Mutating a minibinder against an RsbU N-terminal domain protein

The target is the phosphoserine phosphatase RsbU N-terminal domain-containing protein from Actinomycetes.

Target sequence: MTAHADLLRDYRSAFLRHLSRHEESSLTAGYQLGRGALAAGQSLLEVVRVHHEVLVEVLVDGPADEVPEVARAASDFLTEVLASYDMARRG

Starting binder sequence: SKEEIKEYAKKLSELFKELAKKGPEGRRKVLEQIAKVFPKLAEALGKDYVEALAKSERLQEVIKSSPPEIREEFEELFKIVKSFYEKLRQ

This is the structural model for those sequences.
């Protein structure tokens, strides 16, 4: 236990914040998450795995008519997390 | 349905877990299984999710700059996304 559980918890929190704010500045949590995942030794594949787990949780619990907006926000958020991870790895 | 979304997502999560554990030869078999599961989940999530991923220039840059040891896996995953996106456009 449980680098996966820590990443899942942190991803969920950051993604929900992103959804509630609907602003580009809310992607800062995603940026910090990507840097943190690298520092914790988590692979990019594990980040993608966690992303889909969180996305499904949000979609299952939420209204069906919000699925398109949540899906678009999820794609933007994932991209920011992955880009941050990649930048941190190369720096 | 929400039940279908949960089923496919659980299967996909296990496949990504296996992908991270496998060596190069074993990863190909896992990627083939992902290629069968991802379209079903993507269909349930809607075309906007797939379109956003497939058209993201920033994601494409990340994939191209990925370390050699994971670049092949990322490129294969992206091909699955692109292939399904092209099917949705037809």
């Amino acid at each position: 236990m449980t680098a996966h559980a820590d990443l899942l918890r942190d991803y969920r929190s950051a993604f929900l914040r992103h959804l509630s704010r609907h602003e580009e500045s809310s992607l800062t949590a995603g940026y910090q998450l990507g840097r943190g995942a690298l520092a914790a030794g988590q692979s990019l594949l594990e980040v993608v795995r966690v992303h889909h787990e969180v996305l499904v949780e949000v979609l299952v619990d939420g209204p069906a008519d919000e699925v398109p907006e949540v899906a678009r926000a999820a794609s933007d958020f994932l991209t920011e997390v992955l880009a941050s991870y990649d930048m941190a790895r190369r720096g | 349905s929400k039940e279908e979304i949960k089923e496919y997502a659980k299967k996909l999560s296990e496949l990504f877990k296996e992908l991270a554990k496998k060596g190069p030869e074993g990863r190909r078999k896992v990627l083939e299984q992902i290629a069968k599961v991802f379209p079903k989940l993507a269909e349930a999530l809607g075309k906007d999710y797939v379109e956003a991923l497939a058209k993201s220039e920033r994601l494409q840059e990340v994939i191209k700059s990925s370390p050699p040891e994971i670049r092949e896996e990322f490129e294969e995953l992206f091909k699955i996304v692109k292939s399904f996106y092209e099917k949705l456009r037809q």

All structures and binding effects described here are computed predictions, not experimental measurements.

The first step makes F16L and K17E in the binder's first helix. Phe16 rests on the target's Val48 and Arg49, while Lys17 puts its positive charge beside that arginine. Predicted binding is much stronger, and this becomes the working design. Leu16 keeps the same partners and Glu17 forms a salt bridge with Arg49. Turning repulsion into attraction is the likely gain, although the two mutations are not tested separately.

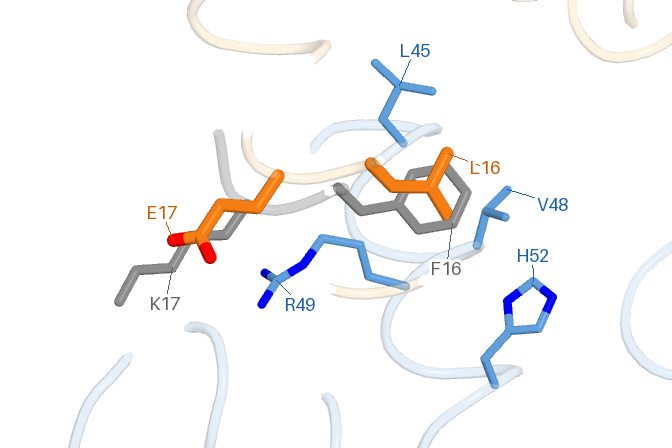
F16L and K17E near the target's Val48 and Arg49, with old side chains gray, new ones orange and target residues blue. In every panel, a dashed line is a polar contact in that particular model; the text goes by what most predictions agree on, which may be fewer bonds.

Next come E17T and S65I. Glu17 holds the new salt bridge, and the binder's Ser65 hydrogen-bonds to the target's Asp86 and Arg89. Predicted affinity decreases sharply, so neither is kept. Thr17 offers Arg49 only a hydrogen bond and Ile65 just grazes Asp86, suggesting a cost from lost polar contacts at either site.

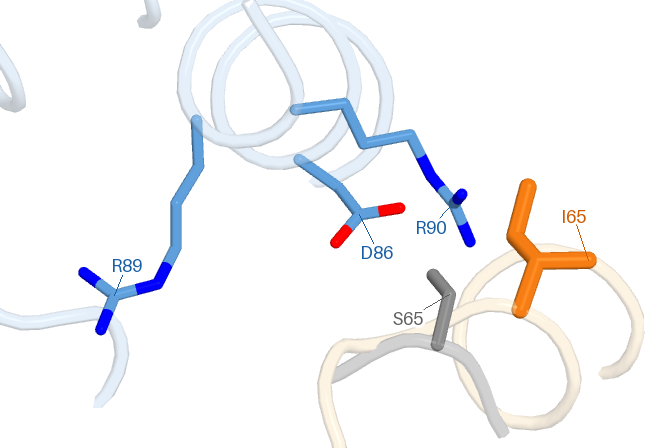
S65I with the target's Asp86, Arg89 and Arg90.

S65P and F74Y alter that same serine and a phenylalanine lying against the target's Leu44, Leu45 and Val48. The pair is predicted to weaken binding greatly and is dropped. The variant cannot be placed reliably, so its contacts are unknown. Proline lacks serine's hydroxyl and can distort a helix, while tyrosine adds a polar group to a greasy patch.

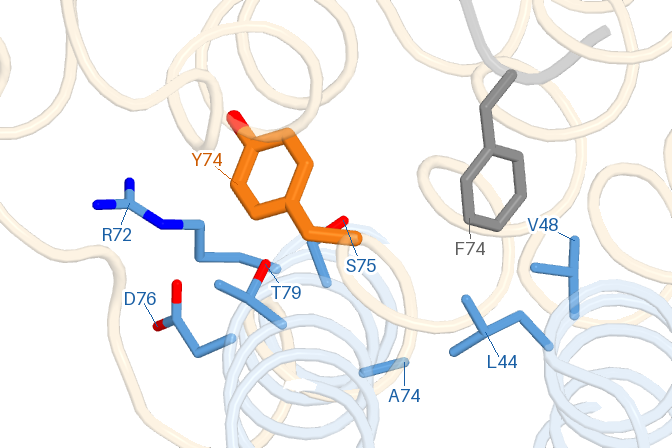
F74Y overlaid on the earlier pose, near the target's Leu44 and Val48.

K6R and L53R replace binder residues touching the target's Val56 and Ser75, respectively. Predicted binding is far weaker, with no dependable pose, and the working design stands. Of the two, exchanging a hydrophobic leucine for a long, charged arginine seems the more disruptive.

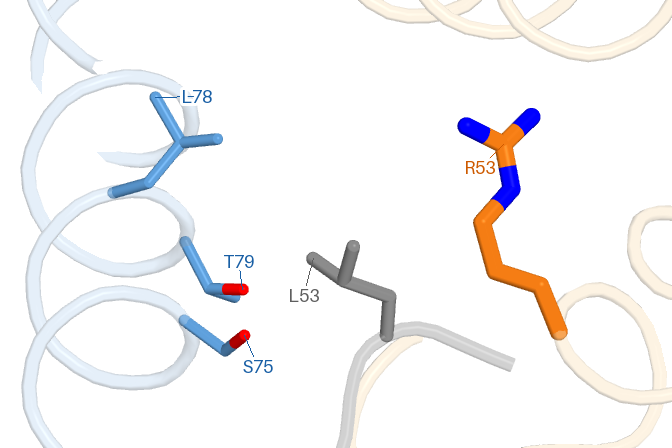
L53R overlaid on the earlier pose, beside the target's Ser75, Leu78 and Thr79.

The following step combines K2D, L16A and E73F. The binder's Lys2 hydrogen-bonds to the target backbone at Leu59, Val60 and Gly62. Leu16 covers the target's Val48 and Arg49, and Glu73 brushes its Leu45. Predicted affinity falls steeply and the set is discarded. The pose is uncertain, but aspartate cannot donate lysine's hydrogen bonds, and alanine would cover less surface than leucine.

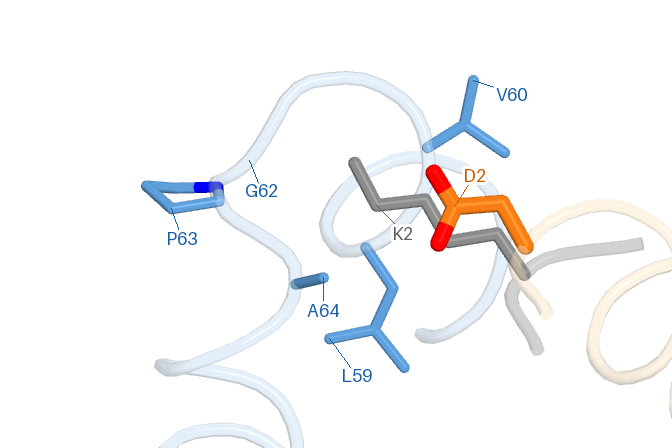
K2D overlaid on the earlier pose, near the target's Leu59, Val60 and Gly62.

K2Y, K6F and A52T change the lysine bonded to the target backbone, the lysine on the target's Val56 and an alanine against its Arg72. Together they are predicted to weaken binding substantially and are left behind. No clear arrangement emerges. Two rigid rings may fit poorly where flexible lysines lay.

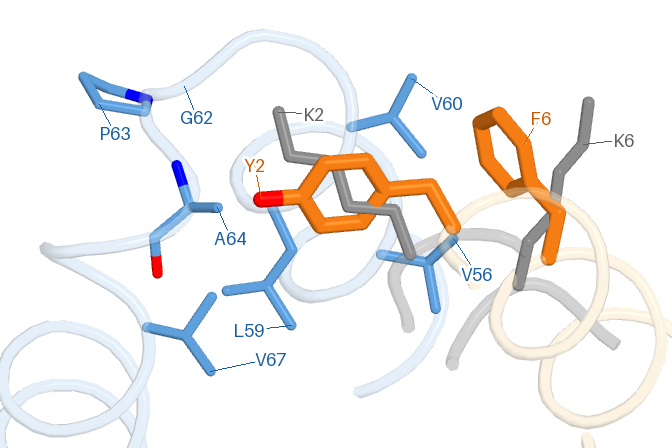
K2Y and K6F near the target's Val56, Leu59 and Val60.

With E17Y and R58Y, tyrosines replace the binder residues that form salt bridges to the target's Arg49 and Glu80. Predicted binding is much weaker, and both are rejected. The placement is unreliable, but neutral tyrosine can preserve neither charge pair, which plausibly explains the loss.

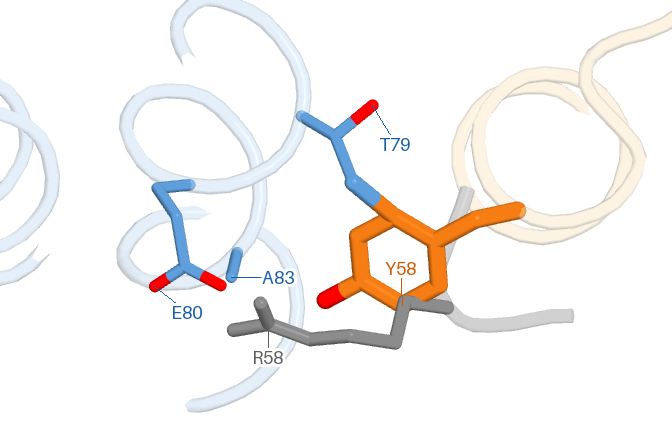
R58Y with the target's Thr79, Glu80 and Ala83.

K2Y is then paired with A20T, changing the backbone-bonding lysine and an alanine at the fringe of the target's Leu45. A large decrease in predicted affinity leaves the working design as it is. Without a trustworthy pose, the missing lysine amine and crowding by threonine are both possible causes.

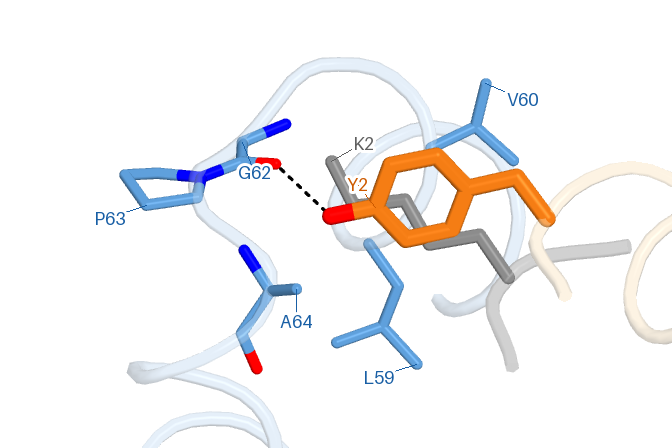
K2Y beside the target's stretch from Leu59 to Ala64.

K2E and F74W reverse that lysine's charge and enlarge the ring resting on the target's Leu44, Leu45 and Val48. Predicted binding weakens markedly, so neither goes forward. The complex is poorly defined. Glutamate would suit backbone carbonyls badly, and tryptophan may not fit phenylalanine's space.

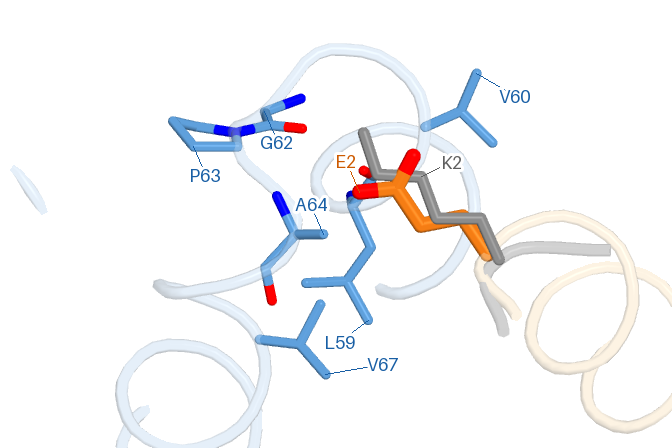
K2E overlaid on the earlier pose, near the target's Leu59, Val60 and Gly62.

Another step joins K2E to S13D. Besides Lys2, this alters a binder serine that hydrogen-bonds to the target's Arg49 and Glu53. The combination is predicted to weaken binding severely and is set aside. Its pose is unresolved, though Asp13 would bring a negative charge close to Glu53.

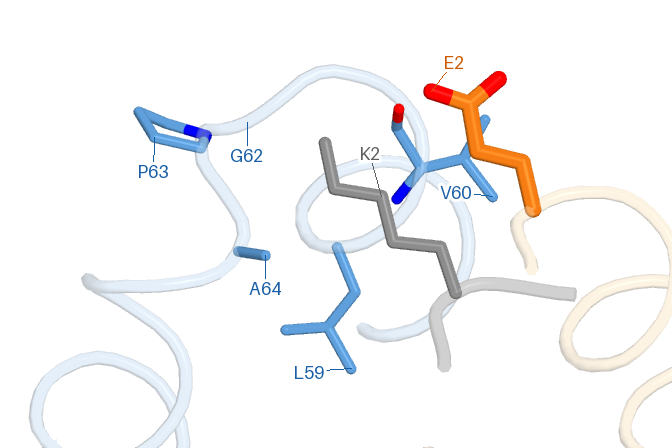
K2E with the target's Leu59, Val60, Gly62, Pro63 and Ala64.

E17D shortens the binder's partner for the target's Arg49, and A20K lengthens the residue skimming the target's Leu45. Predicted affinity decreases greatly, and both are abandoned. No firm pose is available. Aspartate keeps the charge but may lack the reach, while Lys20 could restore repulsion near Arg49.

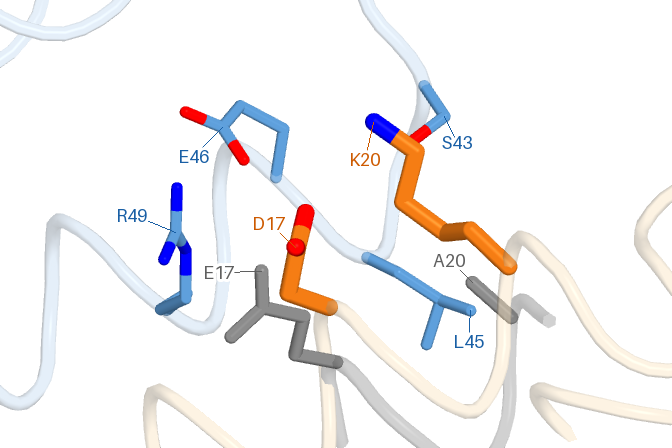
E17D and A20K near the target's Leu45, Glu46 and Arg49.

L12T, P67Q and E73L replace binder residues that lie on the target's His52, lie on its Arg89 and lightly touch its Leu45, respectively. Predicted binding is far weaker, so the working design is retained. Gln67 gains a hydrogen bond to Arg89 and Leu73 settles against Leu45, but Thr12 has no steady target contact and Lys2 loses some backbone bonds. Uncovering His52 or loosening the proline's loop may outweigh the gains.

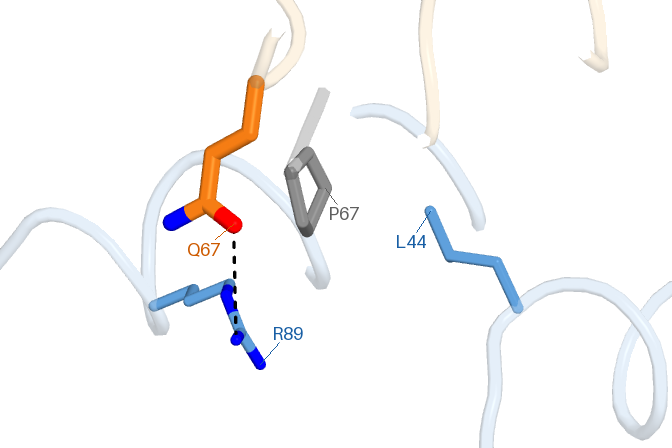
P67Q with the target's Leu44 and Arg89.

L59K and P67A change a binder leucine at the edge of the target's Thr79 and Leu82, and the proline against its Arg89. Predicted affinity drops heavily and the pair is not adopted. The binding geometry is uncertain. Leucine may support the binder's own fold, and alanine, like glutamine, gives up proline's rigidity.

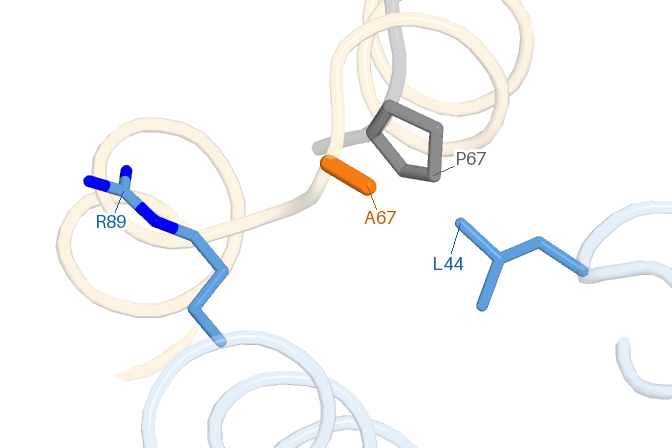
P67A near the target's Leu44 and Arg89.

The next mutations are I5N, A20I and L45F. The binder's Ile5 touches the target's Leu59, Ala20 grazes the target's Leu45, and the binder's own Leu45 meets the target's Leu55 and Ala71. They are predicted to weaken binding considerably and are discarded. With no reliable pose, possible causes include polar asparagine at a hydrophobic contact and a poor fit for either larger residue.

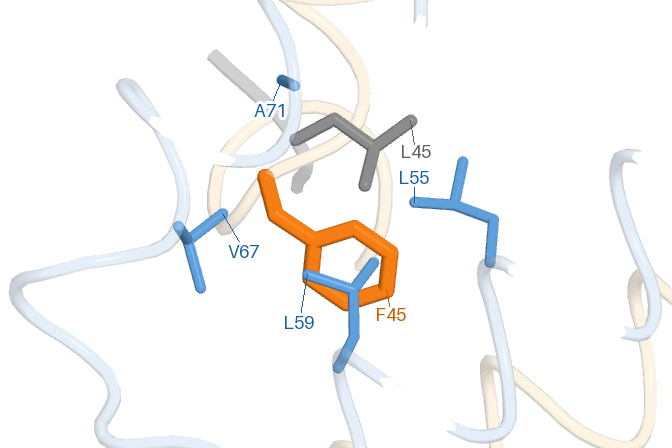
L45F among the target's Leu55, Leu59, Val67 and Ala71.

K2Y and A20I return alongside D48F, altering the backbone-bonding lysine, the alanine near the target's Leu45 and an aspartate against its Arg72. Predicted binding is much weaker, and none is kept. Contacts cannot be assigned, but removing a negative charge beside Arg72 could add to any cost of the other two.

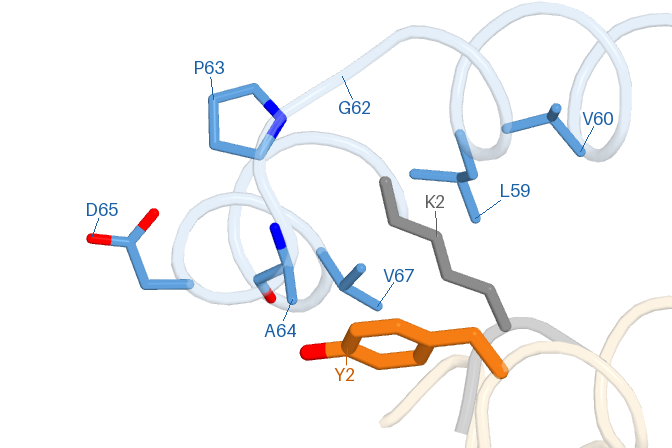
K2Y overlaid on the earlier pose, near the target's Leu59, Val60 and Gly62.

S56M and F74A change a binder loop serine just within reach of the target's Thr79, and the ring on its Leu44, Leu45 and Val48. Predicted affinity decreases sharply, leaving the working design in place. The pose is unclear, though alanine probably leaves a hydrophobic cavity. Tyrosine and tryptophan also appear in losing variants, hinting at a close fit for Phe74.

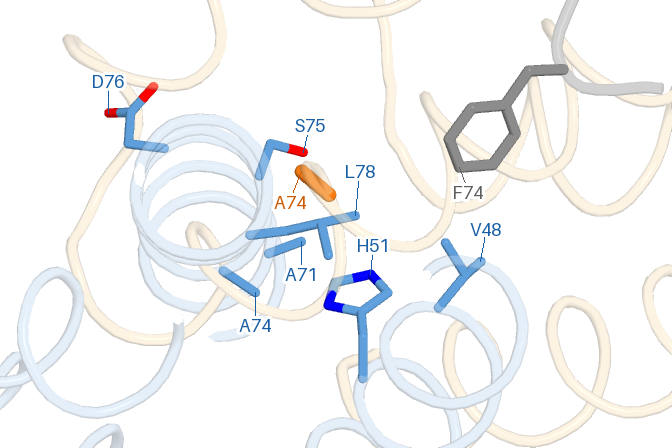
F74A overlaid on the earlier pose, near the target's Val48, His51 and Leu78.

I5L, L45Y and E73D come next. The binder's Ile5 lies on the target's Leu59, its Leu45 on the target's Leu55 and Ala71, and its Glu73 only brushes the target's Leu45. The set is predicted to strengthen binding greatly and becomes the working design. Tyr45 hydrogen-bonds to the target's His52 and lies against that residue, Leu55, Val56 and Leu59. Leu5 shifts to Val56, Asp73 stays marginal, and the binder's Phe38 now reaches His52, while Lys2 loses some backbone bonds. Tyrosine's broad contact and its hydroxyl, which Phe45 lacked, are a plausible explanation, but neither substitution is tested alone.

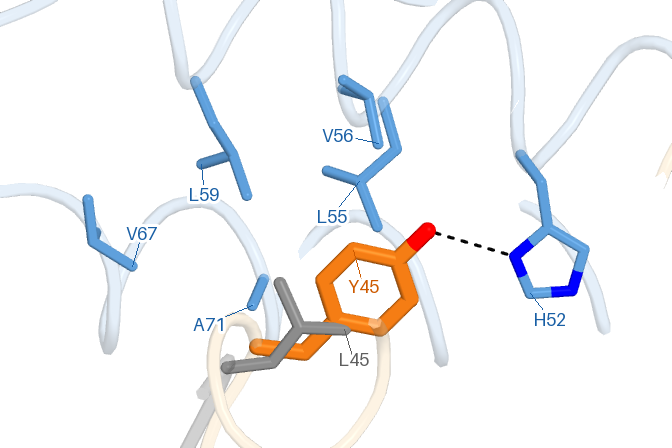
L45Y with the target's His52, Leu55, Val56 and Leu59.

L5F, S13H and I70M alter binder residues that touch the target's Val56, hydrogen-bond to its Arg49 and Glu53, and rest on its Leu44, respectively. Predicted binding is far weaker, so all three are dropped. The variant has no dependable placement. Histidine, like aspartate, may be a poor substitute for the small serine, and Phe5 may crowd its neighbors.

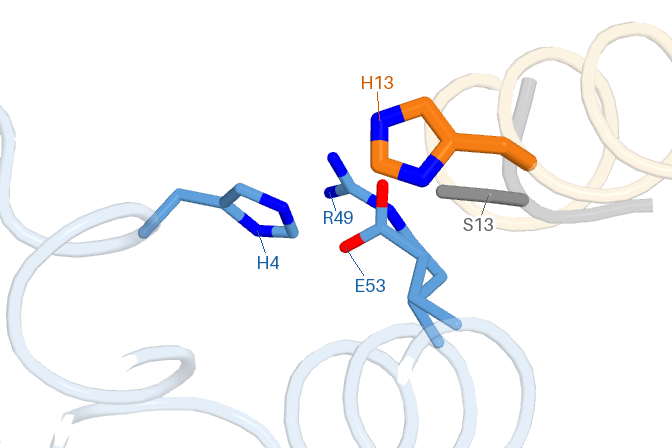
S13H near the target's His4, Arg49 and Glu53.

The best design overall carries I5L, F16L, K17E, L45Y and E73D. Its predicted binding is much stronger than that of the start, and its interface is modelled with confidence.

Final binder sequence: SKEELKEYAKKLSELLEELAKKGPEGRRKVLEQIAKVFPKLAEAYGKDYVEALAKSERLQEVIKSSPPEIREDFEELFKIVKSFYEKLRQ

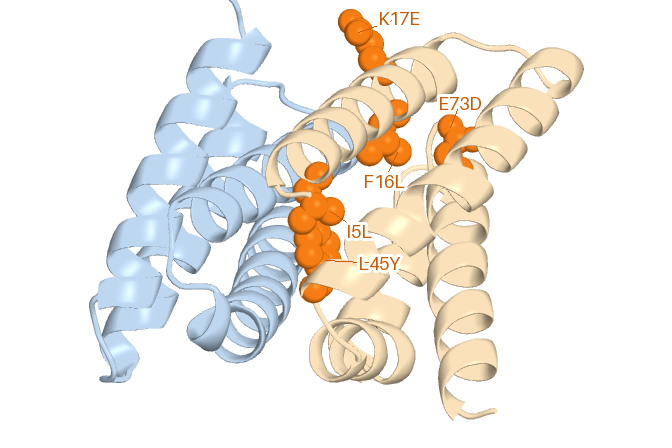
The final complex, with the target pale blue, the binder pale orange and side chains that differ from the start as orange spheres.

The predictions favor close hydrophobic cover of the target's helices, with matched polar groups around it. The binder's Leu16, Ile70 and Phe74 cover the target's Leu44 and Val48. Leu5, Ala9, Leu12 and Phe38 meet its His52 and Val56, and Val62 lies on its Leu82 and Ala83. Tyrosines suit binder positions 45 and 49, where they touch the target's Leu55 and hydrogen-bond to its His52 and His51, respectively.

Among polar contacts, the predictions favor glutamate at binder position 17 for the target's Arg49, arginine at 58 for its Glu80, and aspartate at 48 beside its Arg72. They also favor small serines at 13 and 65, lysine at 2 for the target backbone at Val60, and proline at 67 against the target's Arg89.

The modelled results argue against positive charge near the target's Arg49, side chains larger than alanine at binder position 20, replacing Phe74, and shrinking Leu12 or Leu16. Every step changes more than one residue, so each single-position preference remains an inference.